# Designing a minibinder for a DUF4157 domain-containing protein from Synechococcales

Target sequence: MRRFLPLLFPLGVLLIGSWRLSVPSEPPVRPTQAQAQQPRPDYRQRPSGQFPSCEQDPGLDQQLLKEGARLGITVVAGEPELPGKDATYRAEPGRLGRITLRQRPMSAAVRCMLISHEFIHVLQHLQGDLRGVPPLGWPVPAEAVKRFGAVQEAEAYRYQNRAGYVLELLRQTPRPQQSP

Starting binder: QVLNYNSIRYDDDYEVNIFYDKNGNVIFFFYDENDKFLAVVDLPPPADLDEDYIKRIVREEIRRIKRR

Modelled complex:
Amino acid sequence: MRRFLPLLFPLGVLLIGSWRLSVPSEPPVRPTQAQAQQPRPDYRQRPSGQFPSCEQDPGLDQQLLKEGARLGITVVAGEPELPGKDATYRAEPGRLGRITLRQRPMSAAVRCMLISHEFIHVLQHLQGDLRGVPPLGWPVPAEAVKRFGAVQEAEAYRYQNRAGYVLELLRQTPRPQQSP
Amino acid sequence: QVLNYNSIRYDDDYEVNIFYDKNGNVIFFFYDENDKFLAVVDLPPPADLDEDYIKRIVREEIRRIKRR
Repeated sequence: MRRFLPLLFPLGVLLIGSWRLSVPSEPPVRPTQAQAQQPRPDYRQRPSGQFPSCEQDPGLDQQLLKEGARLGITVVAGEPELPGKDATYRAEPGRLGRITLRQRPMSAAVRCMLISHEFIHVLQHLQGDLRGVPPLGWPVPAEAVKRFGAVQEAEAYRYQNRAGYVLELLRQTPRPQQSP
Repeated sequence: QVLNYNSIRYDDDYEVNIFYDKNGNVIFFFYDENDKFLAVVDLPPPADLDEDYIKRIVREEIRRIKRR
């Protein structure tokens, strides 16, 4: 009864993602300006210091979950499929996916940062037009990339306590168009 | 690799991100108020990982950063 099967694709970005970081086999996302739709926010815009952190507002976790639900992201309690992880984000290409949160004692601020971390992966997925998980380009030190194994993880760990900014980006994100 | 996370803001001038790996090693990343990376510190698994010990490590490293 092995825990994870191929459903680790988006979060396995750390594992699968290291060979897919530069180029998923899928083609680039379709040209966005072709529809002249109202632009989603610029996910590449680095966080500023104006937004509350998880310590300043631990209730940001509930607000993040609410915005995730508006966007169609399911959040479940359970064991993340990667051993030892406290949370994962997992999605099929072309649609937003699911966050799994491990149930263990933790402070409200730690829980808030954990949830914010997974929503940074959601932002990366959105930046890739739901076809990959490219980095957002927020500055991270090379030391973090070495230790966390991927730029995407280094981003999520570096900025998870910028949860107010993550929330603002999610609030400005229109619901993805659904293809029936 | 990284299993747990804690973050503290040390006064208005520094942010410290603290990570615990699966072996219990503790990794501290230090940033100034402008998001500039200042230092990384690695510690082996401490015998008594508690908040006061963590704060002491943070204080000591910030003193070293200020003396540079």

All structures and binding outcomes here are computed predictions that no experiment has checked.

## Trial 1: I8V+F29I

In the binder's strands, I8 grazes target E55, while F29 rests against target E143, A144, R147 and F148. Is the I8V+F29I variant a stronger binder?

Prediction: No, far weaker. No reliable bound arrangement emerges. Isoleucine may be unable to cover the ring's broad patch, though the substitutions are tested together.

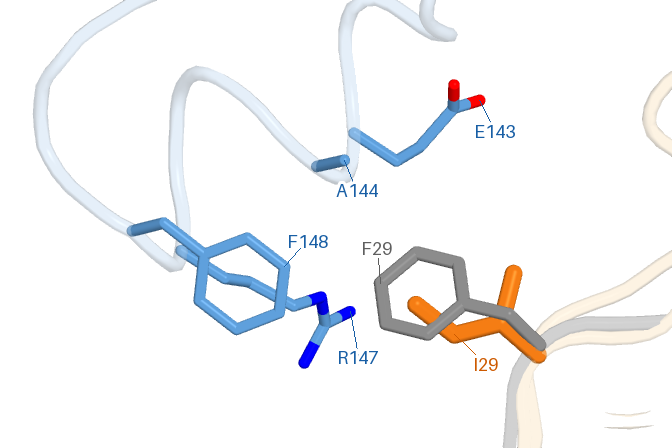
F29I overlaid on the earlier pose, with the old side chain gray, the new one orange, and target E143, A144, R147 and F148 blue. Dashes in these pictures mark polar contacts in a single prediction; the description keeps to bonds found in a majority of the models.

## Trial 2: F19E+D35W

Binder F19, in strand 2, lies against target F148 and Y157, and loop residue D35 forms salt bridges with target R158 and R162. Does F19E+D35W raise binding?

Prediction: It doesn't; it lowers it sharply. The binder cannot be placed with confidence. Putting charge against aromatic rings could be responsible, as could removing an acid from beside arginines.

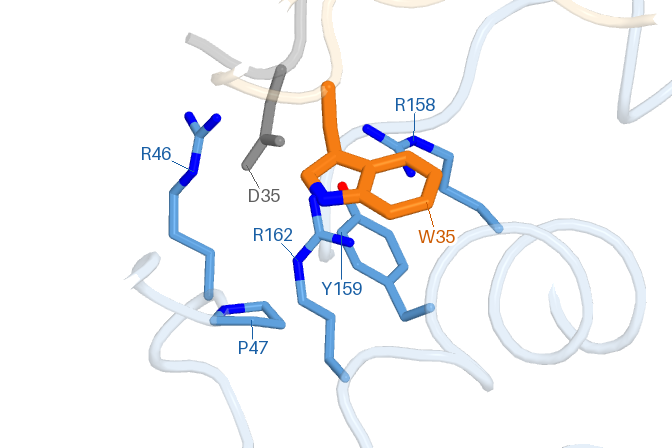
D35W overlaid on the earlier pose, near target R46, R158 and R162.

## Trial 3: Q1L+V40H

The binder's terminal Q1 brushes target R147, and V40, in strand 4, lightly touches target E143 and R147. What is your verdict on Q1L+V40H: a help, a hindrance, or neither?

Prediction: A major hindrance. No convincing complex forms, a result these faint contacts do not explain.

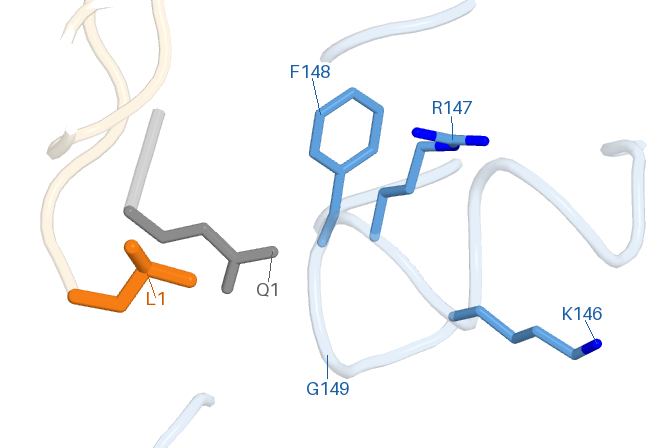
Q1L overlaid on the earlier pose, near target R147 and F148.

## Trial 4: N6D+E15R

Binder N6, in strand 1, just reaches target V110, while E15, in strand 2, pairs with target R158 and R162. Is N6D+E15R favourable or unfavourable for binding?

Prediction: Strongly unfavourable. The binder's placement becomes uncertain. Arginine facing arginines probably turns attraction into repulsion, although the new acid near target V110 may also cost something.

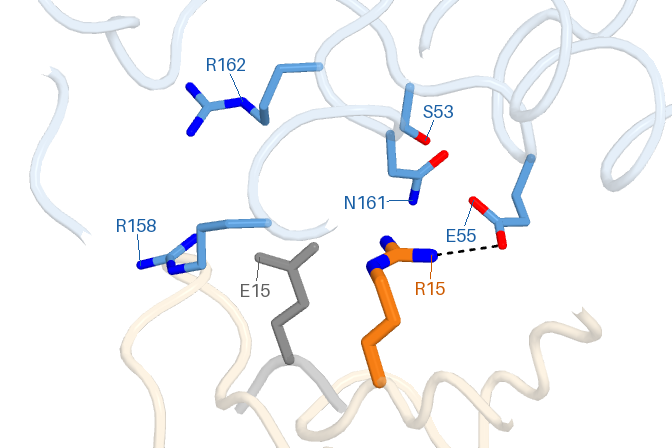
E15R beside target E55, R158 and R162.

## Trial 5: Q1M+Y31L

Binder Q1 skims target R147, and Y31, in strand 3, leans on target P141 and R158. Is the Q1M+Y31L variant a stronger binder?

Prediction: No, much weaker. The model settles on no dependable pose. A flat ring may suit proline and arginine better than leucine does, but Y31L is not tested alone.

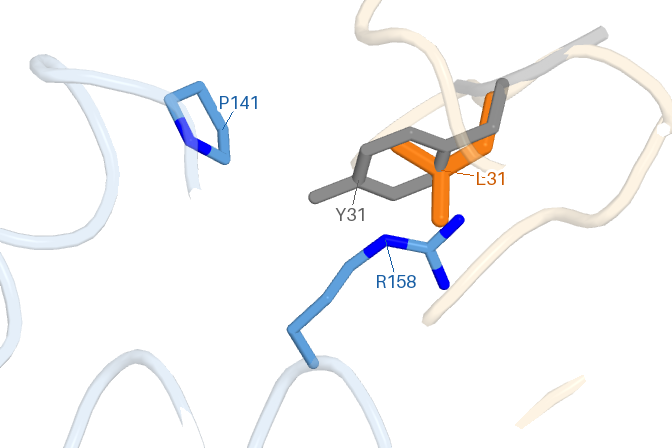
Y31L overlaid on the earlier pose, beside target P141 and R158.

## Trial 6: Y5S+F37M

Binder Y5, in strand 1, contacts target Q160, and loop residue F37 covers target P141 and E143. Would you say Y5S+F37M raises binding?

Prediction: It doesn't; it lowers it. S5 touches target Y157 and hydrogen-bonds to Q160, while M37 keeps the old ring's partners. Either replacement may offer less surface for packing.

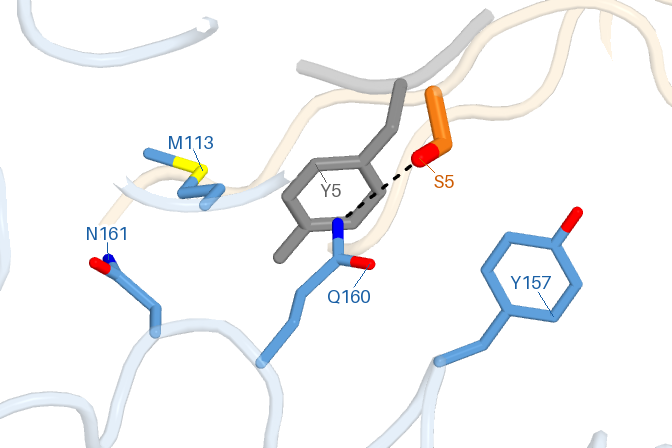
Y5S among target M113, Y157, Q160 and N161.

## Trial 7: Q1M+E15D

Binder Q1 hardly meets target R147, whereas E15 makes salt bridges to target R158 and R162. Would you call Q1M+E15D a help, a hindrance, or neither?

Prediction: A hindrance. M1 reaches target F9, and D15 retains the bridges. The shorter acid might make them with poorer geometry, though methionine could also be responsible.

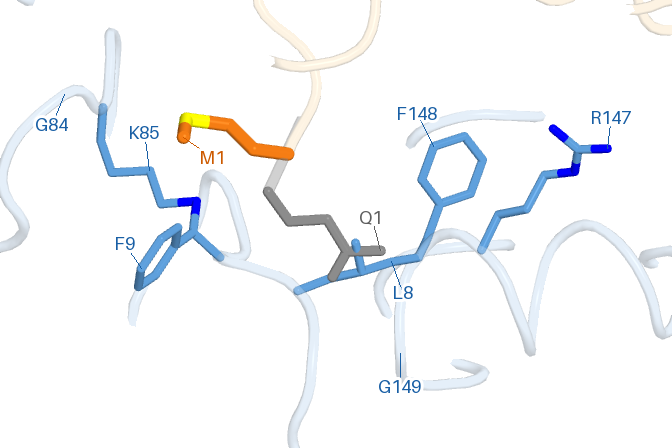
Q1M with target F9, G84, K85 and R147.

## Trial 8: V2I+I8V

Binder loop residue V2 sits against target F148 and Y157, with a backbone hydrogen bond to the latter, and binder I8 grazes target E55. Is V2I+I8V favourable or unfavourable?

Prediction: Favourable. It replaces the starting design as the running best. The pose shifts: I2 keeps its aromatic neighbours without the hydrogen bond, V8 has no lasting target contact, and binder Y5 gains target V110. Isoleucine's extra carbon may fill the patch better, though either substitution could contribute. Tolerance of I8V here points toward F29I as the problem in trial 1.

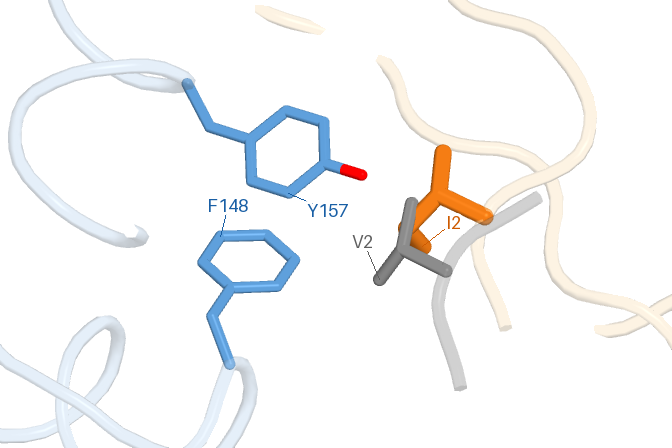
V2I against target F148 and Y157.

## Trial 9: I27V+Y53L

Binder I27, in strand 3, presses on target R147, while Y53, in the binder's helix, makes no consistent target contact. Is the I27V+Y53L variant a stronger binder?

Prediction: No, far weaker. V27 still meets R147, and L53 stays off the interface. The binder shifts, its N6 gaining target M113 while its Y5 and V40 lose packing against target M113 and E143, respectively. The contacts do not readily explain so large a drop.

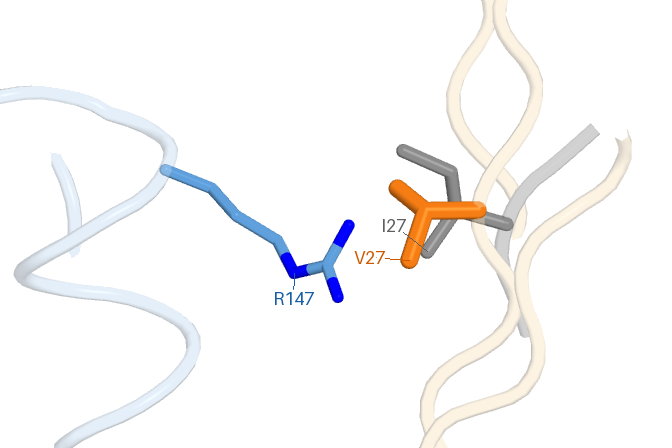
I27V beside target R147.

## Trial 10: N17Q+D35E

Binder N17, in strand 2, only brushes target Y157 and R158, and D35 now pairs with target R46, R158 and R162. Does N17Q+D35E raise binding?

Prediction: It does. Both substitutions join the running best. In a shifted pose, Q17 lies along target R158 and hydrogen-bonds to the backbone of Y157 and R158, while E35 bridges only R46 and R162. Binder Y5 loses its packing on target V110, and binder R9 moves away from the like-charged target R162. Glutamine's longer reach and reduced repulsion plausibly help, but neither substitution is isolated.

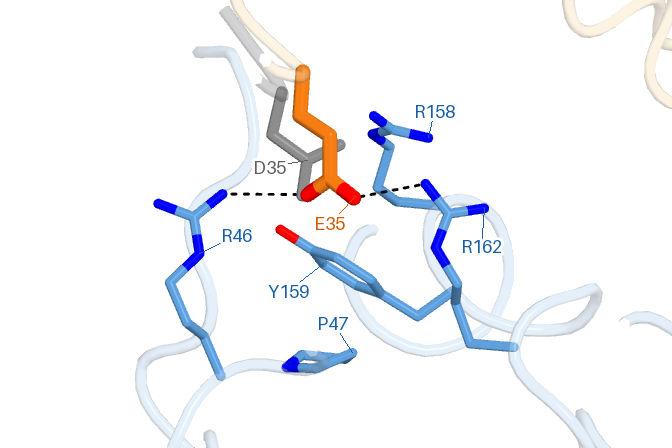
D35E near target R46, R158 and R162.

## Trial 11: E35D+D42V

Binder E35 pairs with target R46 and R162, and D42, in strand 4, with target R147. Could you give your verdict on E35D+D42V: help, hindrance, or neither?

Prediction: A hindrance. D35 regains target R158, but V42 replaces a salt bridge with simple packing, and binder V40 loses R147. Leaving that arginine without its acid may be the cost, though the reversal at position 35 could matter too.

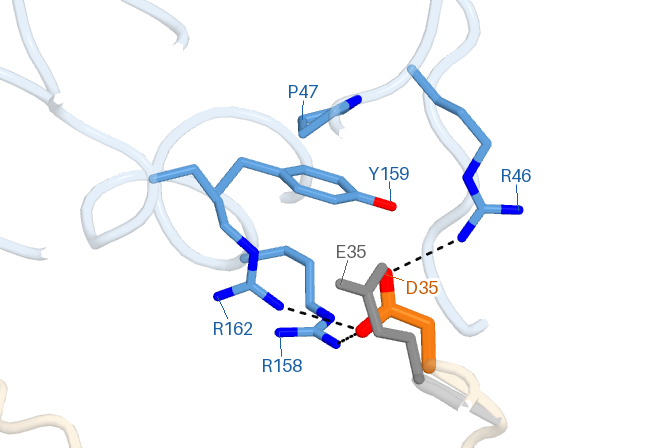
E35D near target R46, R158 and R162.

## Trial 12: Y5F+F37H

Binder Y5 now only skims target V110 and M113, while F37 rests on target P141 and E143. Is Y5F+F37H favourable or unfavourable?

Prediction: Neither; it looks neutral, and the running best stands. As the pose shifts, F5 nestles against target V110, M113, L114 and Q160, while H37 keeps only P141. A gain at one site may offset a loss at the other.

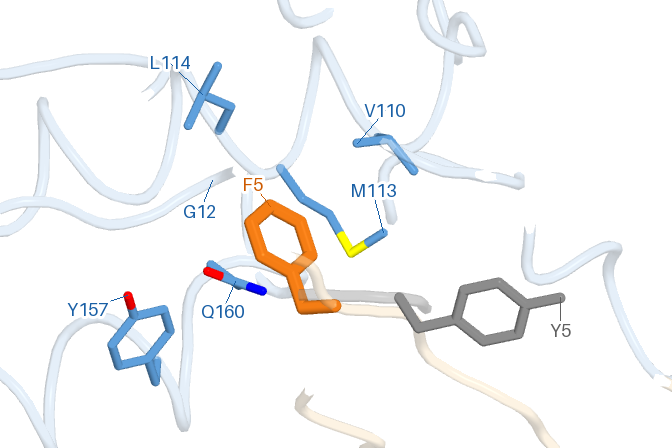
Y5F, with the old binder overlaid on the new pose, near target V110, M113, L114 and Q160.

## Trial 13: F19G

Binder F19 sets its ring against target F148 and Y157. Is the F19G variant a stronger binder?

Prediction: No, far weaker. No credible pose remains, and this time one substitution is responsible. Glycine removes the aromatic packing and probably also loosens the strand.

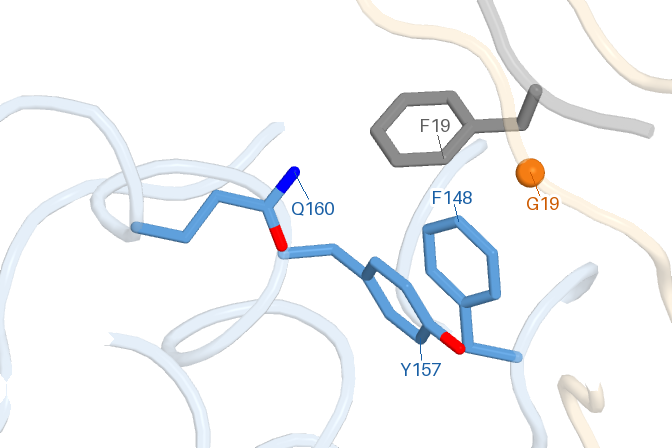
F19G beside target F148, Y157 and Q160.

## Trial 14: L3V

Binder L3, in strand 1, makes glancing contact with target D86 and R104. Would you say L3V raises binding?

Prediction: It does. L3V enters the running best. V3 makes a backbone hydrogen bond to target R104, and binder Y5 again packs against target V110. Valine favours extended strands, so it may help by positioning the backbone.

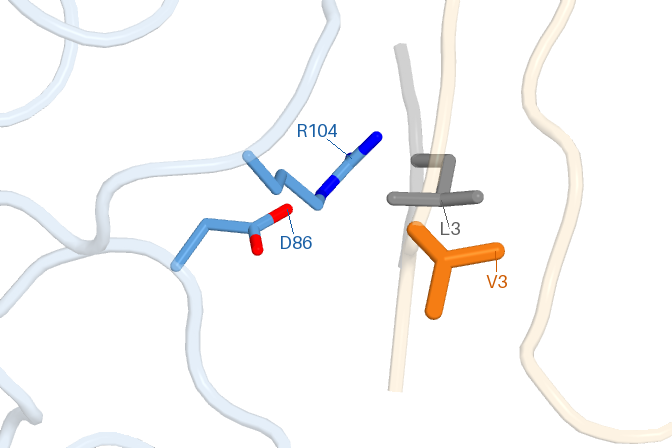
L3V beside target D86 and R104.

## Trial 15: I2H

Binder I2 tucks against target F148 and Y157. Is I2H a help, a hindrance, or neither?

Prediction: A hindrance. H2 keeps F148 but trades packing on Y157 for a backbone hydrogen bond. The binder shifts, its Q1 leaving target G84 and K85 and its Y5 leaving target V110. Nonpolar packing here seems worth more than that bond.

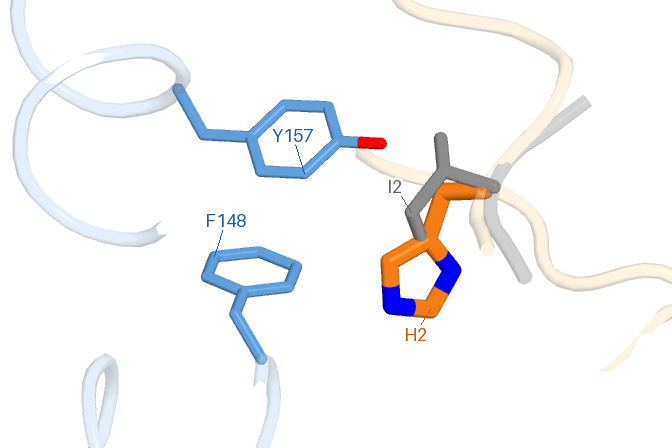
I2H against target F148 and Y157.

## What this target wants

The overall best design carries V2I+L3V+I8V+N17Q+D35E. Its interface is modelled with confidence, and it is predicted to bind far better than the start.

Final binder: QIVNYNSVRYDDDYEVQIFYDKNGNVIFFFYDENEKFLAVVDLPPPADLDEDYIKRIVREEIRRIKRR

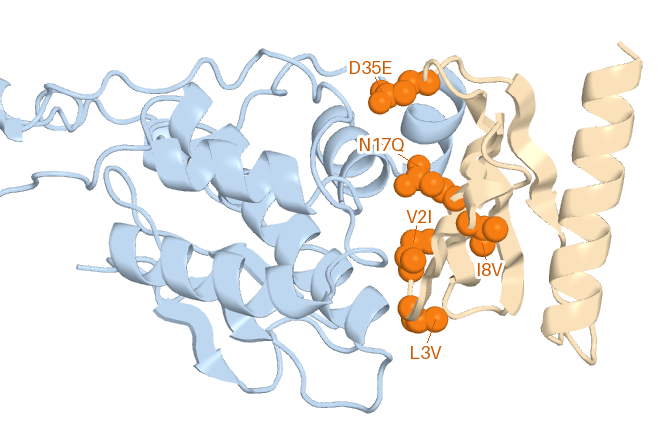
The final complex, with the target pale blue, the binder pale orange and the substituted side chains as orange spheres.

The predictions favour nonpolar cover for target F148 and its neighbours, supplied by binder I2, F19 and F29, with the clearest evidence at positions 2 and 19. They also favour valine at binder position 3, beside target R104.

Paired substitutions suggest, less directly, keeping aromatic rings at binder positions 5, 31 and 37 and a glutamine at 17 that reaches the target's backbone. The target's arginines appear to want acids: binder E15 for R158 and R162, binder E35 for R46 and R162, and binder D42 for R147.

The models argue against stripping away those rings, putting polar side chains against target F148 and Y157, or removing or reversing the acidic charges. Even lightly touching positions deserve care, since substitutions there can bring large predicted losses.